The target was the [ribosomal protein bS18]-alanine N-acetyltransferase of an Oscillospiraceae bacterium, a type of enzyme that acetylates the N-terminus of a ribosomal protein.

Target sequence: MSRIDEIYYAEKCCFGEPWSLAMLESEIENPLSFIETVRRDEKTVGYALGRVVADEAELLKICVLCDYRRQGIAEKMLLELLAKMREKGAAACYLEVRSRNLPAISLYKRFGFAEVGLRKNYYHDDDAVLMKKEL

The site spanned several strands, their adjoining loops and a helix. The binder was a 64-residue minibinder that met it with two helices and the loop between them.

Starting binder sequence: SKEQEILRRALRILREKFPDADARERGQVIDYMREEGLKAFFGMTDEQLEEAFAEILRRIRARQ

Modelled complex:
């Protein structure tokens, strides 16, 4: 299984409305974007995708396969992504997260993100909380 | 720079005026602007940018 196929597998396992393989490939190939991966047992068990435009960053995706959660993998990837965003000149990072995803919101708050908005019905079956961190 | 400034204006407008556009769609608008050449947008008012972004988003969504 190729590395992109492993990322796509993780995407499908983690999200109810996953990006298509083509969408993932396109974003990974975009020069403004960057990816962090974590491997265990000779496979990709987590990935995170970020983008920097001008002085603003966006966390586009972060997921860890269910069997590998609660081992600090998401924290590791988030630290690495934020460091890369600073290196690329970002002054702030934004993200959107399902309002019902309390574990993710808690993680982001521990990393200094604050809620700055709500987008009603952004997801098919949920609202999005907009969060921001100063870098 | 004028390029950094127009990109900041674009991101602000996309977030404020296009709340139904997700991060990927906002990124596609930015990609379109860079492909066209950012200088083409320097003289636009915020209202003109909004109209341009609405049209770009319509084209992006029509291809899906």
């Amino acid at each position: 299984m190729s590395r992109i196929d492993e990322i796509y597998y993780a995407e499908k396992c983690c999200f109810g409305e996953p990006w298509s393989l083509a969408m993932l490939e396109s974003e990974i190939e975009n020069p403004l974007s960057f990816i962090e991966t974590v491997r265990r047992d000779e496979k990709t068990v987590g990935y995170a995708l970020g983008r920097v435009v001008a002085d603003e960053a966006e966390l586009l995706k972060i997921c860890v396969l269910c069997d590998y959660r609660r081992q600090g993998i998401a924290e590791k990837m988030l630290l690495e992504l934020l460091a890369k965003m600073r290196e690329k000149g970002a002054a702030a990072c934004y993200l959107e997260v399902r309002s019902r995803n309390l574990p993710a919101i808690s993680l982001y708050k521990r990393f200094g993100f604050a809620e700055v908005g709500l987008r009603k019905n952004y997801y098919h079956d949920d609202d999005a909380v907009l969060m921001k961190k100063e870098l | 720079s004028k390029e950094q400034e127009i990109l900041r204006r674009a991101l602000r407008i996309l977030r404020e005026k296009f709340p139904d556009a997700d991060a990927r769609e906002r990124g596609q608008v930015i990609d379109y602007m860079r492909e066209e050449g950012l200088k083409a947008f320097f003289g636009m008012t915020d209202e003109q940018l909004e109209e341009a972004f609405a049209e770009i988003l319509r084209r992006i969504r029509a291809r899906q």

On the target, the site included nonpolar or aromatic Trp19, Leu32, Val53, Tyr94 and Tyr122, acidic Asp55, Glu56, Glu58 and Glu96, and basic Arg51 and Arg119. All structures and binding effects described here came from computation rather than experiment. Every swap was made in the binder, on the best design so far, termed the baseline.

With Ala23Met and Arg26Ala, binding was expected to decrease relative to the starting design. In the second helix, the binder's Met23 reached target Glu58, Tyr94, Leu95 and Glu96, where alanine had made little contact. Ala26, however, gave up the arginine's salt bridges to target Glu58 and Glu96. The added packing may not have made up for the lost charge pairing.

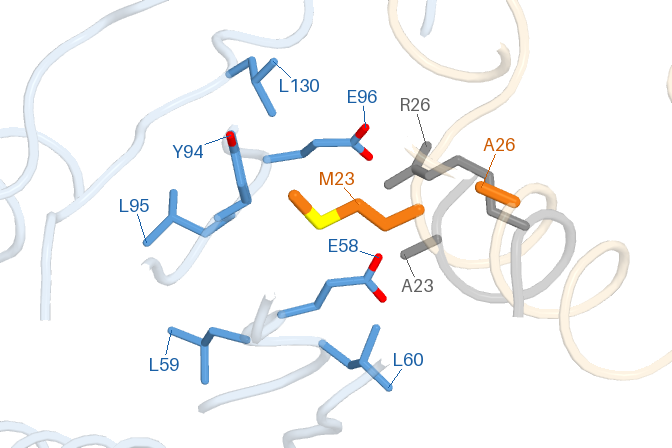
Ala23Met and Arg26Ala near target Glu58, Tyr94 and Glu96, with old side chains in gray, new ones in orange and target residues in blue. Throughout, dashed lines are the polar contacts of just the one model drawn; only those that persist from model to model count as bonds in the text.

The Ile30Ser, Arg34Lys variant was predicted to lose much of its affinity. In the baseline's second helix, Ile30 lay against target Val53 and Arg34 against target Leu32. The variant could not be placed reliably on the target. Serine offers little nonpolar surface to a valine, a plausible cause that could not be separated from the lysine swap.

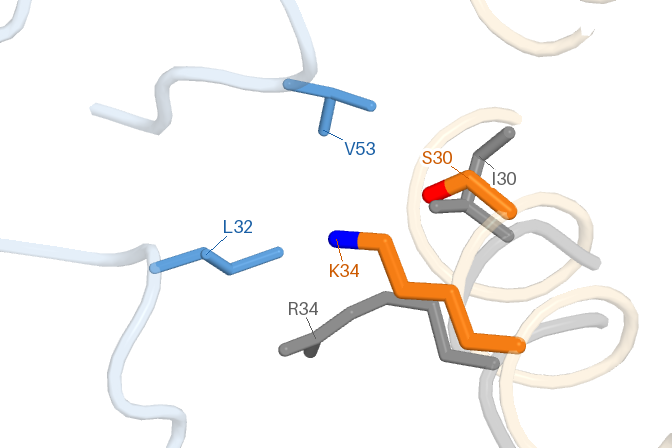
Ile30Ser and Arg34Lys with target Leu32 and Val53.

The binder was changed by Arg15Asn and Ile30Tyr, and the computed result was impaired binding. Arg15, in the first helix, had formed a salt bridge with target Glu56, rested on Tyr94 and made a backbone hydrogen bond to Arg119; the short, neutral asparagine only grazed Arg119. Tyr30 touched target Arg51 as well as Val53, but the binder's Gly27 and Asp31 lost their bonds to Arg51. Either swap could have been responsible.

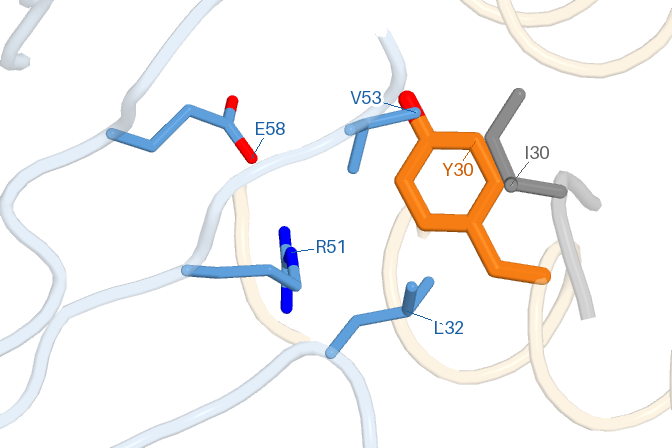
Ile30Tyr among target Leu32, Arg51, Val53 and Glu58.

The Asp22Trp variant was predicted to bind less avidly than the baseline. This loop position exchanged contact with target Tyr122 for contact with Tyr94, and the binder shifted. Its Pro19 lost a backbone hydrogen bond to target Arg119, and its Arg24 left target Trp19 and Met23. The indole was probably too bulky for the original arrangement.

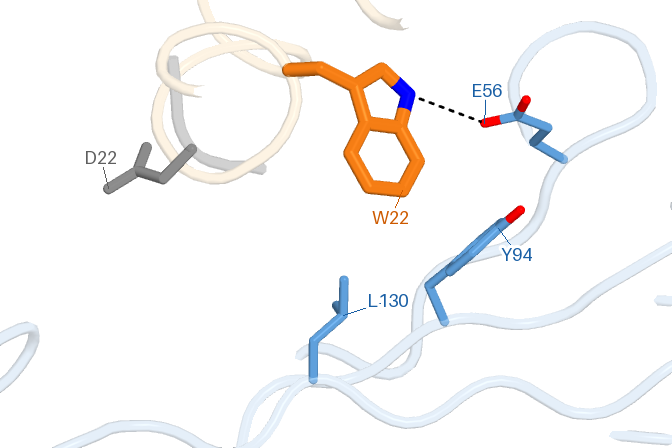
Asp22Trp near target Glu56, Tyr94 and Leu130, with the old binder laid onto the new pose.

Combining Leu11Phe, Phe18Ser, Arg24Trp and Gly27Ala lowered the expected binding. In the first helix, Phe11 added target Glu58 to the leucine's contacts with Val53 and Glu56, while Ala27 added packing against target Arg51. Trp24 kept the arginine's partners, and loop position 18 remained marginal. These contacts did not explain the decline.

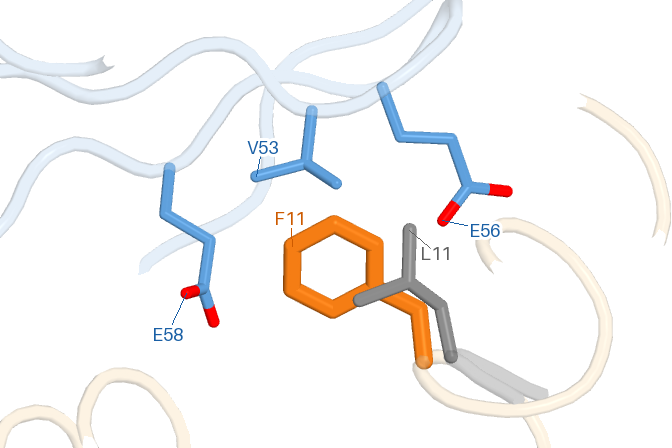
Leu11Phe beside target Val53, Glu56 and Glu58.

The Arg34Phe variant was predicted to gain affinity. Both side chains lay against target Leu32, so the partner was unchanged, but an aromatic ring probably suited the nonpolar leucine better than a flexible, charged chain did. This variant became the baseline.

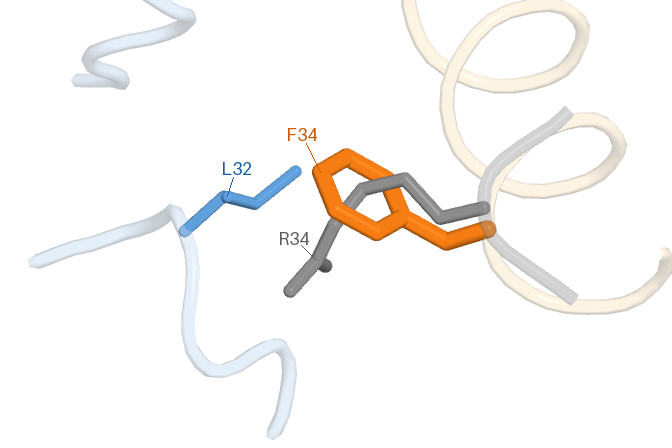
Arg34Phe next to target Leu32.

Leu11Asn and Asp22Ser together enhanced modelled binding. Leu11 had simply rested on target Val53 and Glu56, whereas Asn11 hydrogen-bonded to the Val53 backbone and to Asp55 while still touching Glu56. An amide appeared well matched to this polar edge of the strand. Ser22 added a backbone hydrogen bond to target Tyr122. The binder's Arg15 gained a salt bridge to target Glu58 but lost its bond to Arg119, and its Arg8 lost a salt bridge to target Asp55. Neither swap could be credited alone, and both were carried forward.

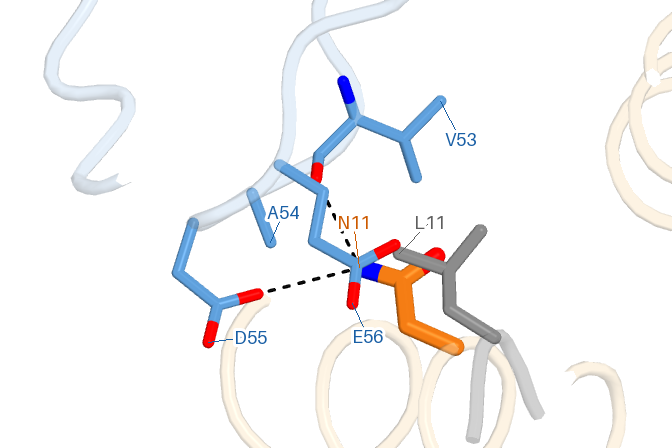
Leu11Asn beside target Val53, Ala54, Asp55 and Glu56.

The Leu7Arg, Ile30Tyr variant was expected to bind far less avidly than the baseline. Both new residues still touched target Val53, although Arg7 brought a charge from the first helix to this nonpolar spot. As in the earlier tyrosine variant, the binder's Gly27 and Asp31 lost their bonds to target Arg51, suggesting that a large ring at position 30 disturbed its neighbours.

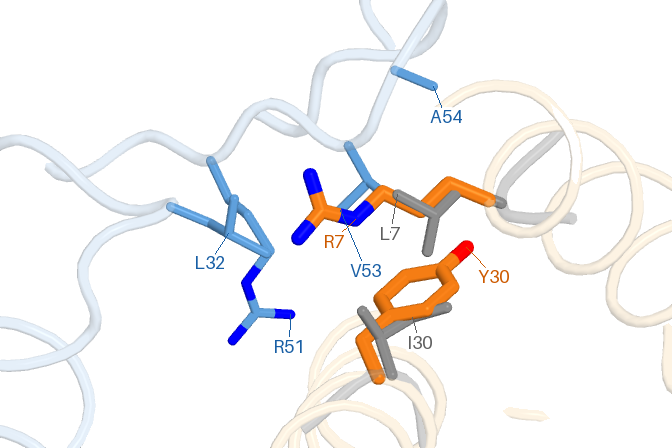
Leu7Arg and Ile30Tyr with target Leu32, Arg51, Val53 and Ala54.

With Pro19Lys, Ser22Gln, Ala23Leu and Phe34Trp, binding was expected to decrease. Lys19 kept the backbone bond to target Arg119, Leu23 extended to target Tyr94, Leu95 and Leu130, and Trp34 added target Pro31. However, Gln22 lacked the serine's hydrogen bond to target Tyr122, and the binder's Arg15 and Arg26 both lost salt bridges to target Glu58. Again, wider packing seemed not to compensate for lost polar pairings.

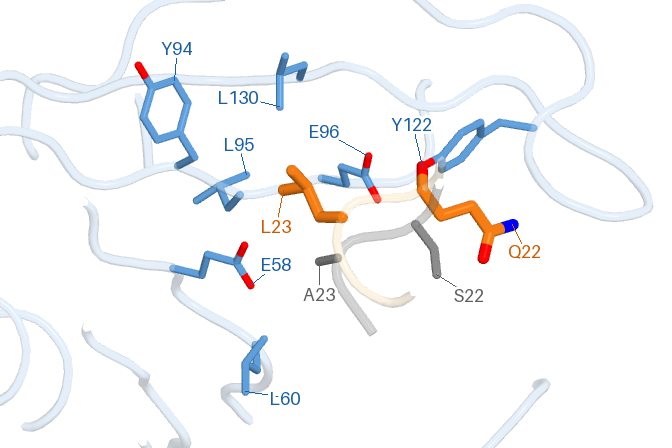
Ala23Leu and Ser22Gln near target Glu58, Tyr94, Glu96 and Tyr122.

The Arg15His variant was predicted to lose affinity. Histidine still lay against target Glu56 and Tyr94, but a hydrogen bond to Glu56 replaced the salt bridges to Glu56 and Glu58. The binder's Arg26 also lost its salt bridge to target Glu96. A short, mostly neutral ring was apparently a poor substitute for a long cation at this acidic patch.

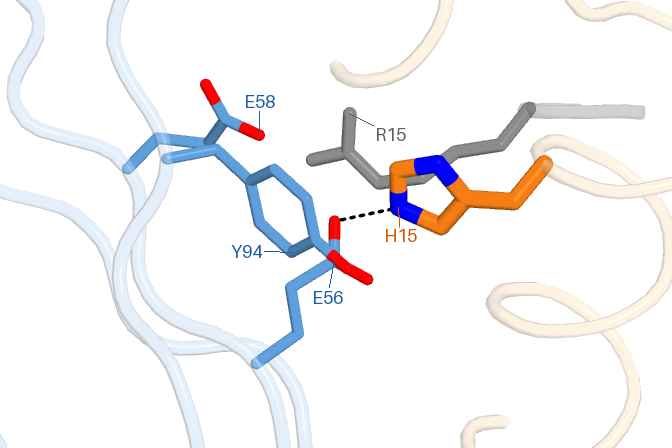
Arg15His with target Glu56, Glu58 and Tyr94.

The binder was changed by Asn11Trp, and modelled binding was severely impaired. Tryptophan rested on target Val53 and Glu56 without the asparagine's hydrogen bonds to the Val53 backbone and Asp55. The binder's Arg8 regained its salt bridge to target Asp55, but its Gln4 left target Ala54. This single swap suggested that well-placed hydrogen bonds mattered more here than bulk.

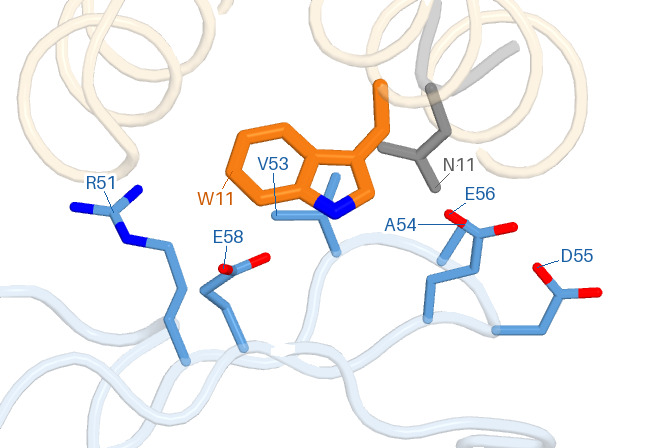
Asn11Trp near target Val53, Ala54, Asp55 and Glu56.

The Gln4Glu, Arg15Glu variant was predicted to bind much less avidly, and no dependable binding arrangement was found for it. In the baseline's first helix, Gln4 had touched target Ala54, and Arg15 had paired with target Glu56 and Glu58. Reversing the charge at position 15 would be expected to repel those glutamates, although Glu4 may also have contributed.

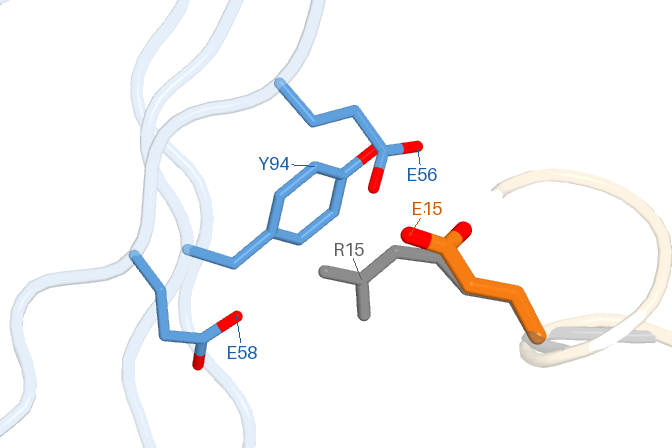
Arg15Glu near target Glu56, Glu58 and Tyr94, with the variant laid onto the earlier design's pose.

With Glu16Gln, Arg24Leu, Gly27Ala and Glu36Arg, binding was expected to increase. Positions 16 and 36 had no lasting target contact before or after. Leu24 stayed against target Trp19, a suitably nonpolar partner, while giving up contact with target Met23 and a salt bridge to Glu27. Ala27 kept the backbone hydrogen bond to target Arg51 and added packing there. Alanine also favors helix formation more than glycine does, but this swap had appeared in an earlier, lower-ranked variant, and its own contribution was unresolved. All four swaps entered the baseline.

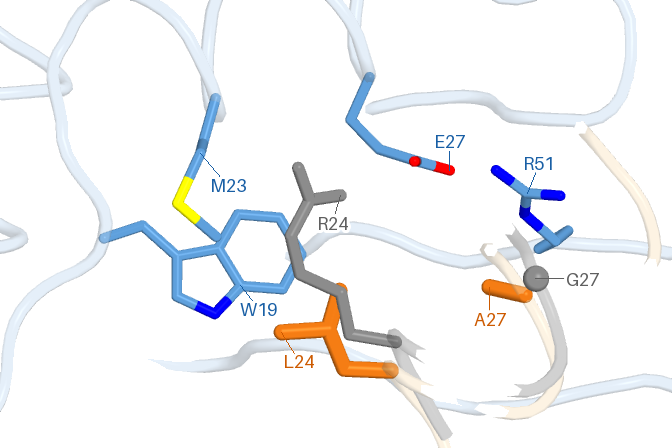
Arg24Leu and Gly27Ala with target Trp19, Met23, Glu27 and Arg51.

The Ile30Val variant was predicted to keep roughly the baseline's affinity. Valine, likewise branched and nonpolar, preserved the contact with target Val53, so the isoleucine's extra carbon seemed dispensable. The baseline retained Ile30.

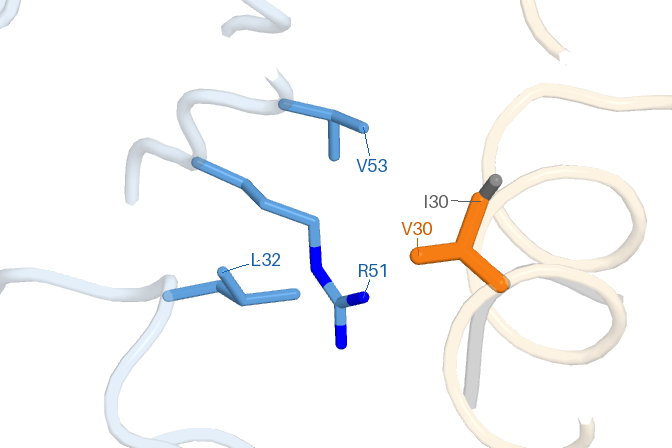
Ile30Val near target Leu32, Arg51 and Val53.

Asn11Ser, Asp20Ser, Ala23Ile and Phe34Asn together caused a large computed impairment. Ser11 hydrogen-bonded to target Glu56 instead of Val53 and Asp55, and Asn34 scarcely reached target Leu32. Ile23 added target Leu60, and its backbone bond moved from Glu96 to Tyr122. In the binder's loop, Ser20 made no lasting contact and Ala21 lost a backbone bond to target Arg119. The losses at positions 11 and 34 were plausible causes, though neither was isolated.

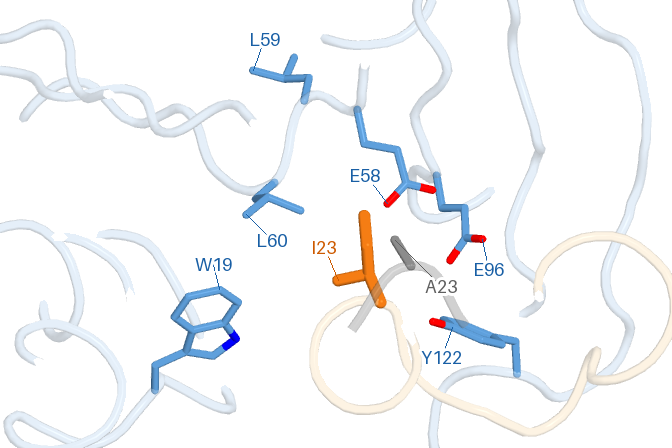
Ala23Ile among target Glu58, Leu60, Glu96 and Tyr122.

The Asn11Ser, Asp20Asn, Ala21Tyr, Ile30Met variant was expected to bind far less avidly than the baseline. Ser11 again bonded only to target Glu56, suggesting that serine could not reproduce the amide's reach. Tyr21 lost the backbone bond to target Arg119, and Asn20 had no stable partner. Met30 still touched target Val53, but the binder's Arg26 lost its salt bridge to target Glu58.

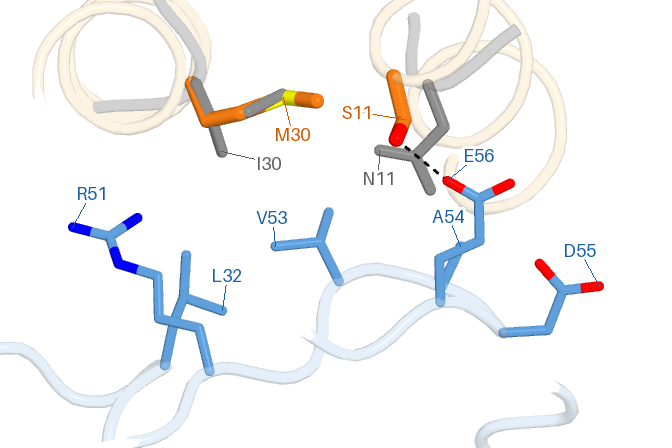
Asn11Ser and Ile30Met near target Arg51, Val53, Asp55 and Glu56.

With Arg8Lys, Asn11Thr, Ala23Arg and Ile30His, binding was expected to fall sharply. The model could not settle on a credible complex, so no new contacts could be assigned. The replaced residues had engaged target Val53, Asp55, Glu56, Glu58 and Glu96. Removing the amide at position 11 and the aliphatic chain at position 30 may both have been costly.

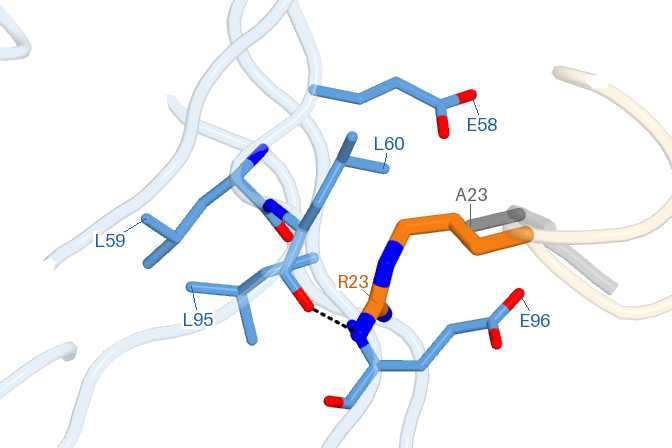
Ala23Arg near target Glu58, Leu60 and Glu96.

The Leu7Tyr, Leu24Met, Ala27Pro, Phe34Gln variant was predicted to lose affinity. Tyr7 reached target Leu32 in addition to Val53, while Met24 and Pro27 kept their predecessors' contacts with target Trp19 and Arg51. Gln34 exchanged packing on target Leu32 for a hydrogen bond to Asn30, and the binder's Arg8 left target Asp55. Loss of the phenyl ring, or strain from proline in a helix, could have accounted for the decline.

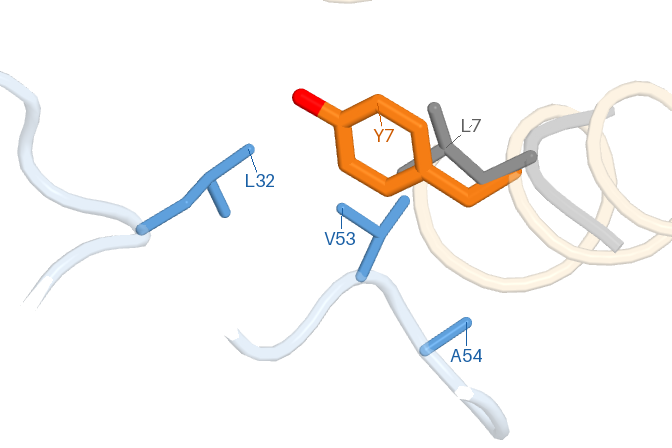
Leu7Tyr with target Leu32, Val53 and Ala54.

The best design overall carried Leu11Asn, Glu16Gln, Asp22Ser, Arg24Leu, Gly27Ala, Arg34Phe and Glu36Arg. It was predicted to bind far better than the starting design, with a confidently modelled interface.

Final binder sequence: SKEQEILRRANRILRQKFPDASALERAQVIDYMFERGLKAFFGMTDEQLEEAFAEILRRIRARQ

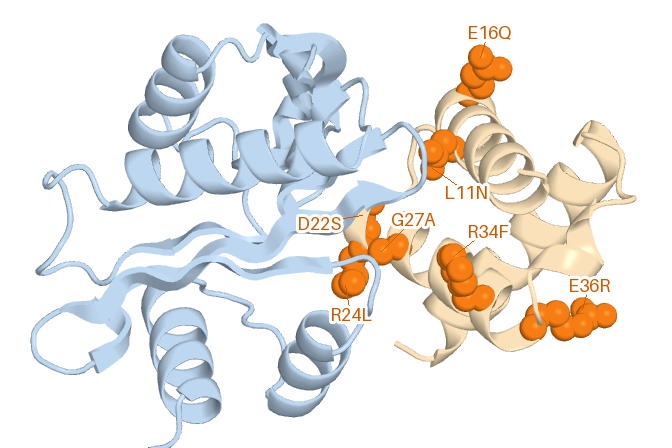
The final complex, with the target in pale blue, the binder in pale orange and side chains differing from the start as orange spheres.

Overall, the predictions favored a binder that met the target's acidic patch with arginines: position 15 against Glu56 and Glu58, and position 26 against Glu58 and Glu96. They favored asparagine at position 11, bonded to the target's Val53 backbone and Asp55. On the nonpolar side, they favored phenylalanine at position 34 against target Leu32, and isoleucine or valine at position 30 against target Val53, which the binder's Leu7 also covered. The preferred design held target Arg51 with Ala27 and Asp31, touched target Trp19 with Leu24, and kept its loop backbone bonded to target Arg119.

The clearest things to avoid, on these predictions, were tryptophan at positions 11 or 22 and loss of the arginine at position 15. Larger residues at position 23, and polar or aromatic ones at position 30, were also disfavored, although they were tested only alongside other swaps. Extra packing did not improve predicted binding when it came at the expense of the surrounding salt bridges and hydrogen bonds.